A binder for this site on the cell envelope-related transcriptional attenuator domain-containing protein from Actinomycetes must grip a surface with little oily area to bury. The site is largely loops, rich in small and polar residues and dotted with charges of both signs, so any contact with a polar group has to repay the cost of displacing water. All structures and outcomes here are computed, and none has been tested experimentally.

Target sequence: MVLALVAVGGVGYLWYAGKLPGTSSDAKTGTATATGAQKRDVVVVHLHNTKGGGTSTALLVNNTTTKQGATVLLPNSLALTGEDGTATTLAKSVDDDGSSDTRDEIDTVLGTDIEGTWRLDTPYLNNLVELVGNIDIDTDTDVPDPDSKKKGTAPLVQKGDDQTLSGKMAVAYATYRASGESQNAQVERFGQVMQAVLRKLSSDAQAATTTVQTLAQILDPSLSDKDLGTFLAKLADHAKGGDYKTALLPVQADGTLSTTDSVVKDLLGGTVKSPRPATPSGSASRTPPATRTPPRRPASSWSTAATPSSRPAPAPPRPCPGSPTRTPPTRRTRSRSPRPWACPPAR

Starting binder, a 90-residue minibinder: MSEENKKILEAINKYIDERFGDSENGKILKEIVYLVASGDDEGLRELLRELKKDPGYLEMEHEITFNMIAQYSKELAKELDDIYREVLSE

Here is the predicted structure of the unmutated complex.
Amino acid sequence: MVLALVAVGGVGYLWYAGKLPGTSSDAKTGTATATGAQKRDVVVVHLHNTKGGGTSTALLVNNTTTKQGATVLLPNSLALTGEDGTATTLAKSVDDDGSSDTRDEIDTVLGTDIEGTWRLDTPYLNNLVELVGNIDIDTDTDVPDPDSKKKGTAPLVQKGDDQTLSGKMAVAYATYRASGESQNAQVERFGQVMQAVLRKLSSDAQAATTTVQTLAQILDPSLSDKDLGTFLAKLADHAKGGDYKTALLPVQADGTLSTTDSVVKDLLGGTVKSPRPATPSGSASRTPPATRTPPRRPASSWSTAATPSSRPAPAPPRPCPGSPTRTPPTRRTRSRSPRPWACPPAR
Amino acid sequence: MSEENKKILEAINKYIDERFGDSENGKILKEIVYLVASGDDEGLRELLRELKKDPGYLEMEHEITFNMIAQYSKELAKELDDIYREVLSE
């Protein structure tokens, strides 16, 4: 729990500030004081569900100063600033932008410096779980077999403590969102699966690298298999040692974060710069209604390190261009006739 | 539409005006919320099918509207989510 980390960090701060005389015993514990600049290695992972249902995103954090690991789960509704200064969301960015652009957009909003992207498709999560020898987690819900269409079929995953999940079961659980559930519940299940994988993964860098290589998934250009394996081994070590936290980024209904958000500060070492989701009318941008996101350039080429663009121009990327307004279909309000809402409307 | 749903619609429309202004995105969000609150399931399906031409945008609009509606009514949020899933599975 992120709040528990904040409370513990508060005590460490008092010792650092000299509030507790004679407290320079941190050399014996090996625990670093938490108030100066800390060094964090951050990788963004995207779990792409190849059977539909979208992508789940998390930041994997290795705090090399405090020797702690964290997973920060990013809800898909998180508001981001696109490269052209327009408001978008994480879900849209993952779908439309390249991995480098999505890293830059996250970094702009959260004040992070993400080292690389780990794209993880659900078949490869399946294989990873089997390579580590299945995982054990406390499940919060039954999960139906996604391959079964029959009502009353026994669930693929049963609710309960200390459940052992195979690769198929782990994928089903990590991607599960019951009807009417918030996406937050599903992404927390992804976080549980990831942490359970880390508890089973080798903390030896060479062994973890071999595991990554055995998956044979083509990695994003930002990460070599050695760099990913080394990074995951360090997180595995933290998870086995009980020095690992998983937290959900507390995104508000409009996709913004509070400027006082402690998850960003304490786990990521960042600063919240949420874009305003409301955009003044579309006169803020002369961009043609092109469908494509900006090209994949080095992240810093549009958002200078000094100041990222903070104001979105038009509404999130292109509702129907050219016939830009989605007007309610006046002829269809009383019928079920198909009416293309936007492009190209009868106006 | 029920008096309860009219109040929910009014509250959410005010929120959309405050956060999204008179943007094209805000208009689409309002239309989705209106169709849910009024029980116009077929109108909602037709709108979501049109949005599905841009799947990332469809997901964005769904997550925003689901989160807004769920603050007021789990029942309406579930109705939206059920229709959304139906359209995705087509």

The binder initially meets the target through helices 1, 4 and 5. Helix 1 lies against the target's Ala253 and Asp254, helix 4 stretches from the target's Lys92 and Asp95 to its Arg177–Ser182 loop, and helix 5 hydrogen-bonds to that same loop.

The first round, p.Ala70Tyr in helix 4, ranks about level with the starting design and is not kept. Alanine has no steady contact, whereas the longer tyrosine rests on the target's Ser182. The pose shifts and the binder's Asn67 gains a hydrogen bond to the target's Ser77. The binder's Glu59 also replaces its Asp54 near the like-charged target Asp95, and the changes bring no clear net gain.

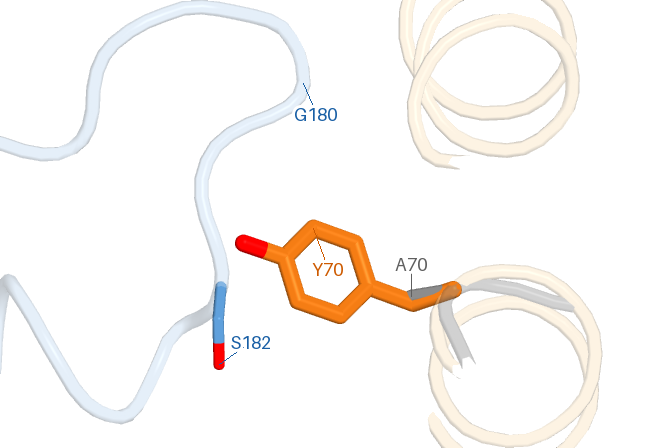
The p.Ala70Tyr swap beside target Gly180 and Ser182, with the old side chain gray, the new one orange and target residues blue. Only one of the repeated predictions is pictured each time, with dashes for its possible hydrogen bonds; the discussion ignores those that don't recur across predictions.

In helix 5, p.Arg85Asp is predicted to impair binding severely. Arginine hydrogen-bonds to the backbone of the target's Arg177 and Ala178, despite the positive charge nearby, and the variant has no reliable placement. Aspartate might seem a better match for that charge, but it is short and cannot donate hydrogen bonds to backbone carbonyls.

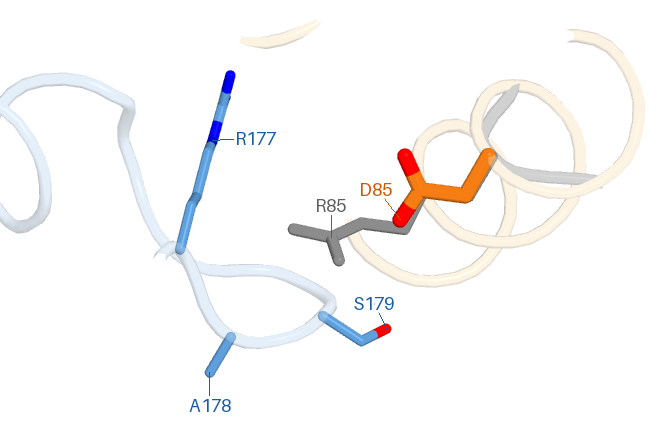
The p.Arg85Asp swap near target Arg177, Ala178 and Ser179.

At the same position, p.Arg85Phe ranks far lower than the starting design, again without a dependable pose. Phenylalanine offers bulk but no donors. Both replacements remove the charge repulsion, which suggests that arginine's backbone bonds are worth more than the repulsion costs.

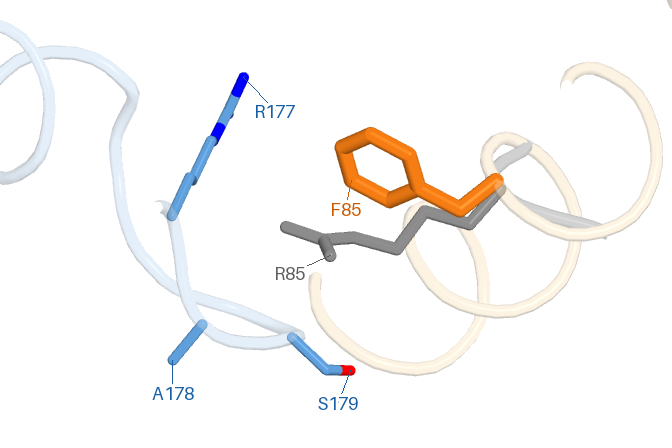
The p.Arg85Phe swap near target Arg177, Ala178 and Ser179.

With p.Arg19Trp in helix 1, the modelled interaction gets much weaker. Arginine lies against the target's Asp254 and forms a salt bridge with it. Tryptophan cannot supply that charge pairing, which may be why the variant finds no settled position.

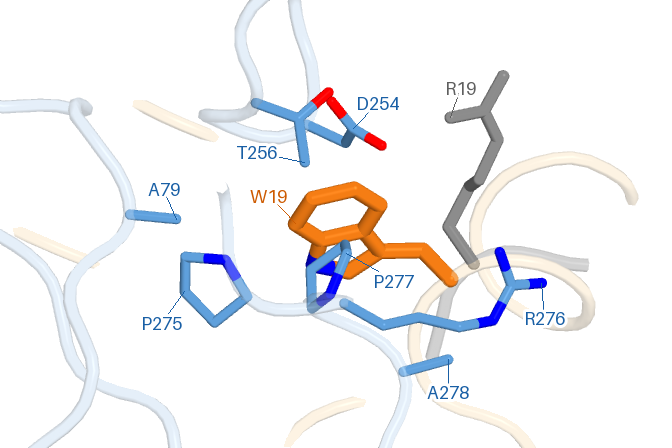
The p.Arg19Trp swap near target Asp254, Thr256 and Pro275–Ala278.

The helix 4 swap p.Glu59His is computed to be highly unfavorable. Glutamate hydrogen-bonds to the target's Asn76 and packs against its Ala91, while the histidine variant cannot be placed with confidence. A rigid, mostly neutral ring may be a poor substitute for a flexible carboxylate here.

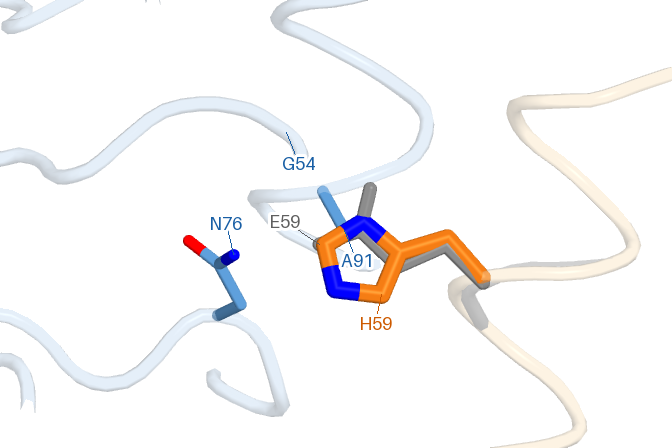
The p.Glu59His swap near target Gly54, Asn76 and Ala91.

Next, p.Leu29Met in helix 2 is predicted to improve binding and becomes the best design so far. Neither side chain touches the target steadily. As the pose shifts, the binder's Leu51 and Tyr57 meet the target's Trp302 and its Asp81 packs against the target's Gly180, while its Ser23 leaves the target's Thr279. Flexible methionine may let the helices settle differently, but any such effect is indirect.

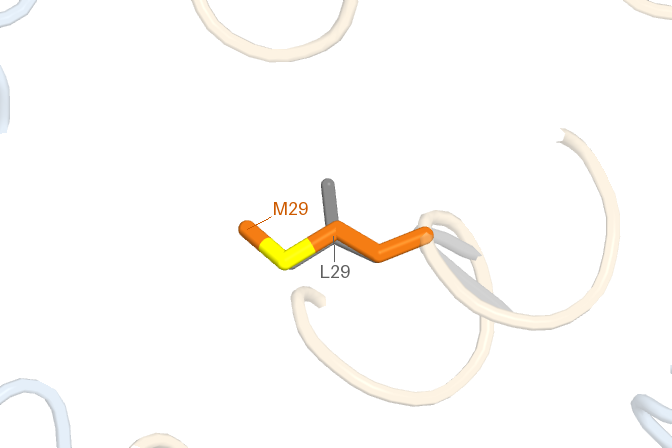
The p.Leu29Met swap, with no target residue close enough to draw.

Tried on this Met29 design, p.Ala70Tyr ranks higher and is carried forward. Tyrosine again reaches the target's Ser182, which alanine does not, and the pose shifts so that the binder's Glu63 packs on the target's Ser77 and its Asn67 hydrogen-bonds there. These contacts resemble those of the first round, so they do not readily explain the different result. The value of a swap evidently can depend on the rest of the binder.

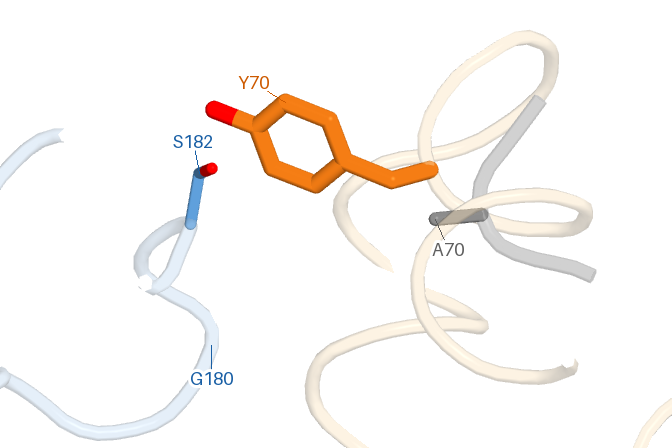
The p.Ala70Tyr swap beside target Gly180 and Ser182.

The swap p.Met68Leu in helix 4 is predicted to weaken binding sharply, leaving no trustworthy pose. Methionine only grazes the target's Ala253, too little contact to account for the loss. Branched leucine may disturb the binder's own packing.

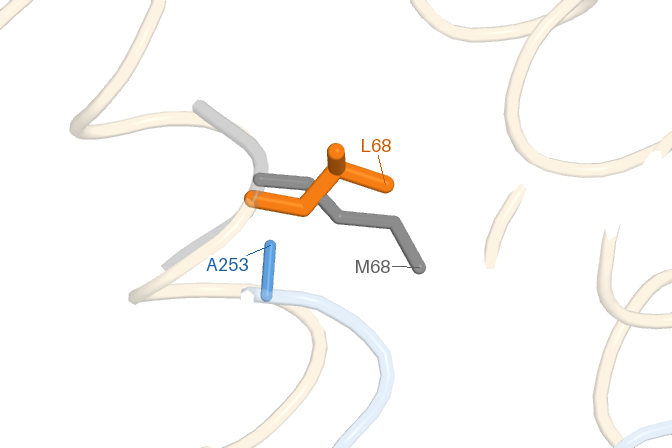
The p.Met68Leu swap near target Ala253.

In helix 1, p.Glu18Ala ranks lower than the best design so far. The backbone of Glu18 bonds to the target's Arg276 in the starting complex, but by this round neither glutamate nor alanine has a steady contact. The pose shifts, and the contacts leave the decline unexplained.

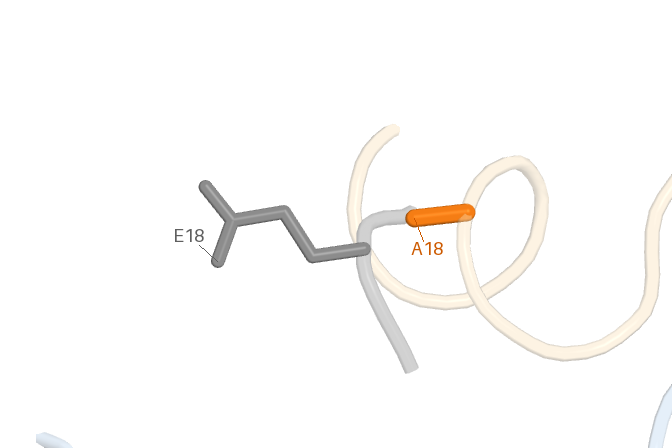
The p.Glu18Ala swap, with no target residue close enough to draw.

The modelled interaction gets far weaker with p.Phe66Val in helix 4, and no convincing pose remains. Phenylalanine lies across the target's Gly180, Glu181 and Ser182. A flat ring suits the exposed backbone of such a loop, and valine is probably too short to cover it.

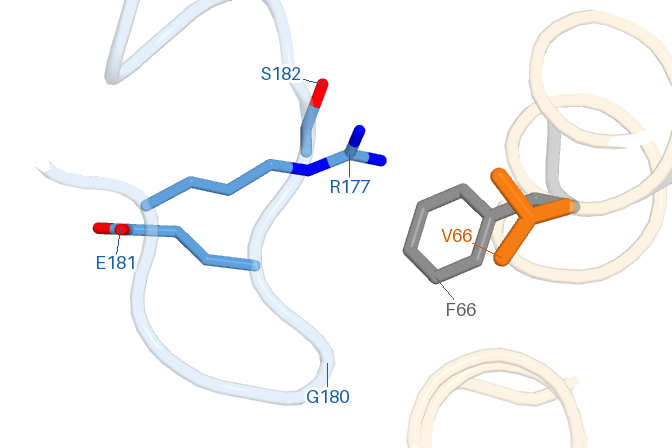
The p.Phe66Val swap near target Arg177 and Gly180–Ser182.

The longer replacement p.Phe66Leu is likewise computed to be very unfavorable, with no well-defined placement. Leucine keeps the hydrophobic character and more of the reach, so the two results together suggest that this loop needs the broad aromatic face.

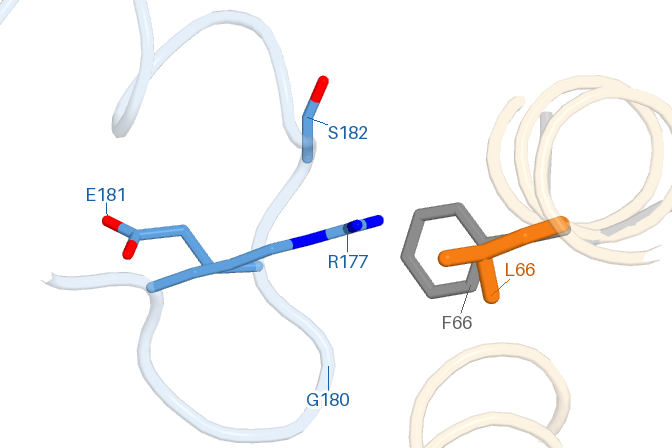
The p.Phe66Leu swap near target Arg177 and Gly180–Ser182.

Earlier in helix 4, p.Gly56Val is predicted to impair binding greatly. Glycine just brushes the target's Lys92, Asp95 and Asp96, and the variant does not dock reliably. Valine's branched side chain may crowd these charged residues, and it is also a relatively poor helix former.

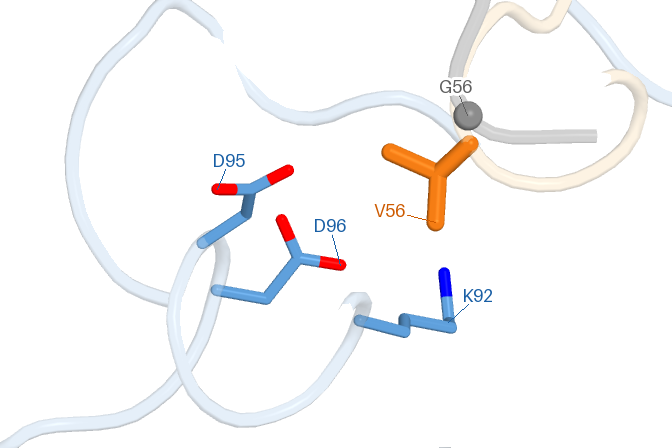
The p.Gly56Val swap near target Lys92, Asp95 and Asp96.

The conservative swap p.Glu59Gln is predicted to weaken binding. Glutamine keeps the packing on the target's Ala91 and removes the like-charge pairing with its Asp95, but loses the hydrogen bond to its Asn76. In the shifted pose, the binder's Glu63 gives up its salt bridge to the target's Arg177, and the binder's Lys78 its hydrogen bond to the target's Ser179. New contacts, including a salt bridge from the binder's Asp81 to Arg177, apparently fail to compensate. As with histidine, the result suggests that the carboxylate helps hold this arrangement.

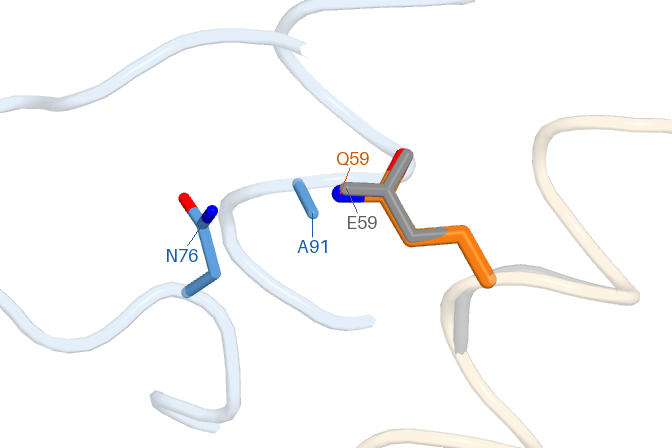
The p.Glu59Gln swap near target Asn76 and Ala91.

The charge reversal p.Asp81Lys in helix 5 ranks much lower. Aspartate hydrogen-bonds to the backbone of the target's Gly180, whereas lysine bonds to the backbone of the target's Asp95 in a different pose. Lysine cannot accept a hydrogen bond, and its charge may sit badly near the target's Arg177, so the original arrangement probably loses an anchor.

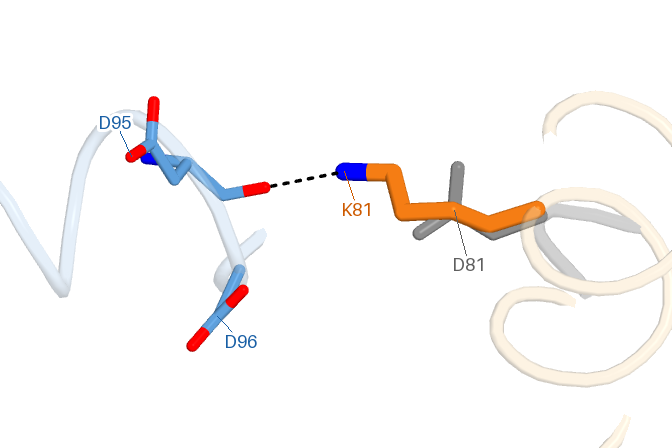
The p.Asp81Lys swap near target Asp95 and Asp96.

In helix 4, p.His62Tyr is predicted to strengthen binding and joins the best design so far. Histidine has no steady partner, but tyrosine both packs against the target's Arg177 and hydrogen-bonds to it. Its longer reach, aromatic face and hydroxyl all suit an arginine neighbour. These gains seem to outweigh the packing that the binder's Arg85 loses against the target's Ser179 as the pose shifts.

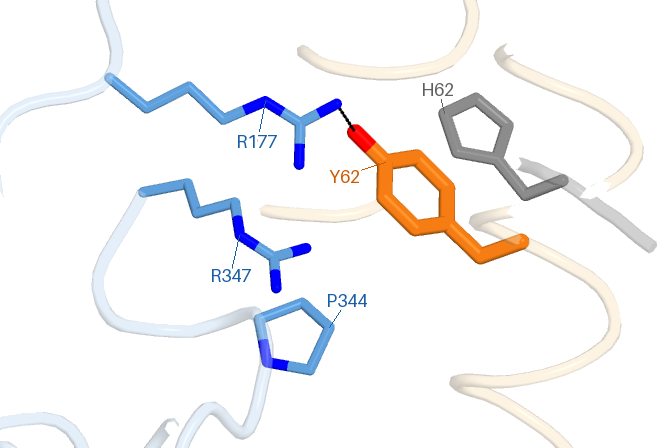
The p.His62Tyr swap near target Arg177, Pro344 and Arg347.

With p.Gly56Ala, the modelled interaction is essentially unchanged, and glycine stays. Alanine turns a glancing touch on the target's Lys92 and Asp95 into packing, with a shift in pose. Set beside valine, this suggests room for a methyl group but little reward for it.

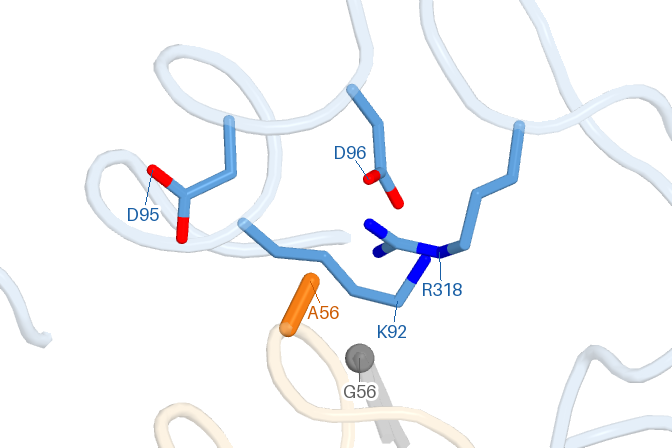
The p.Gly56Ala swap near target Lys92, Asp95, Asp96 and Arg318.

The swap p.Tyr62Leu is computed to be strongly unfavorable and gives no credible pose. Leucine has neither the ring nor the hydroxyl with which tyrosine engages the target's Arg177. Since histidine also ranks below tyrosine, reach and hydrogen bonding probably matter alongside aromatic character.

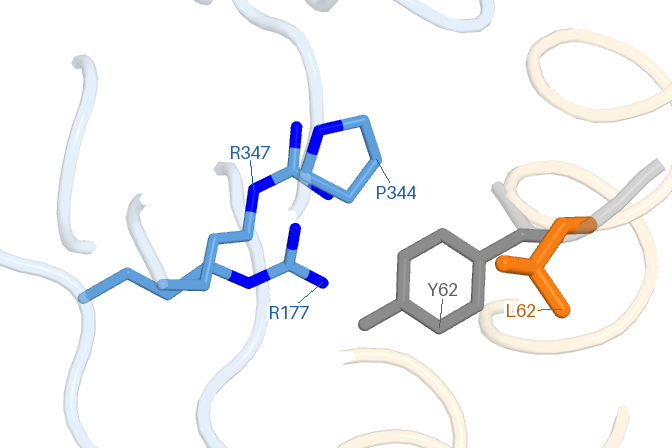
The p.Tyr62Leu swap near target Arg177, Pro344 and Arg347.

The best design overall carries p.Leu29Met + p.His62Tyr + p.Ala70Tyr. It ranks far higher than the start, and its interface is predicted with confidence.

Final binder sequence: MSEENKKILEAINKYIDERFGDSENGKIMKEIVYLVASGDDEGLRELLRELKKDPGYLEMEYEITFNMIYQYSKELAKELDDIYREVLSE

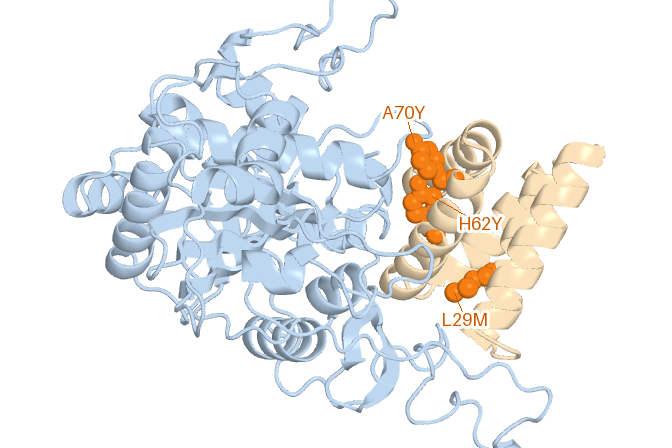
The final complex, with the target pale blue, the binder pale orange and the side chains that differ from the start shown as orange spheres.

The predictions favor a binder that surrounds the target's Arg177–Ser182 loop with aromatic rings and polar partners. On helix 4, that means Tyr62 and acidic Glu63 at the target's Arg177, Phe66 across the loop, and Tyr70 at its Ser182, the last helping only alongside Met29. On helix 5, Arg85 and Asp81 bond to the loop's backbone, while Lys78 and Asp82 bond to the target's Ser179. Helix 1 adds positively charged Arg19 and aromatic Tyr15 at the target's Asp254. The roles of binder positions 15, 63, 78 and 82 rest on contacts alone, as none is varied.

The predictions also favor glycine or alanine at binder position 56, and glutamate at 59, even though its bond to the target's Asn76 is absent from the final pose. The binder's Met29, Met68 and Glu18 are preferred despite little or no direct contact. The swaps to avoid are aliphatic side chains at 62 or 66, branched bulk at 56, and changes at 19, 59, 81 or 85 that give up the existing polar partner, even when they appear to ease a charge repulsion.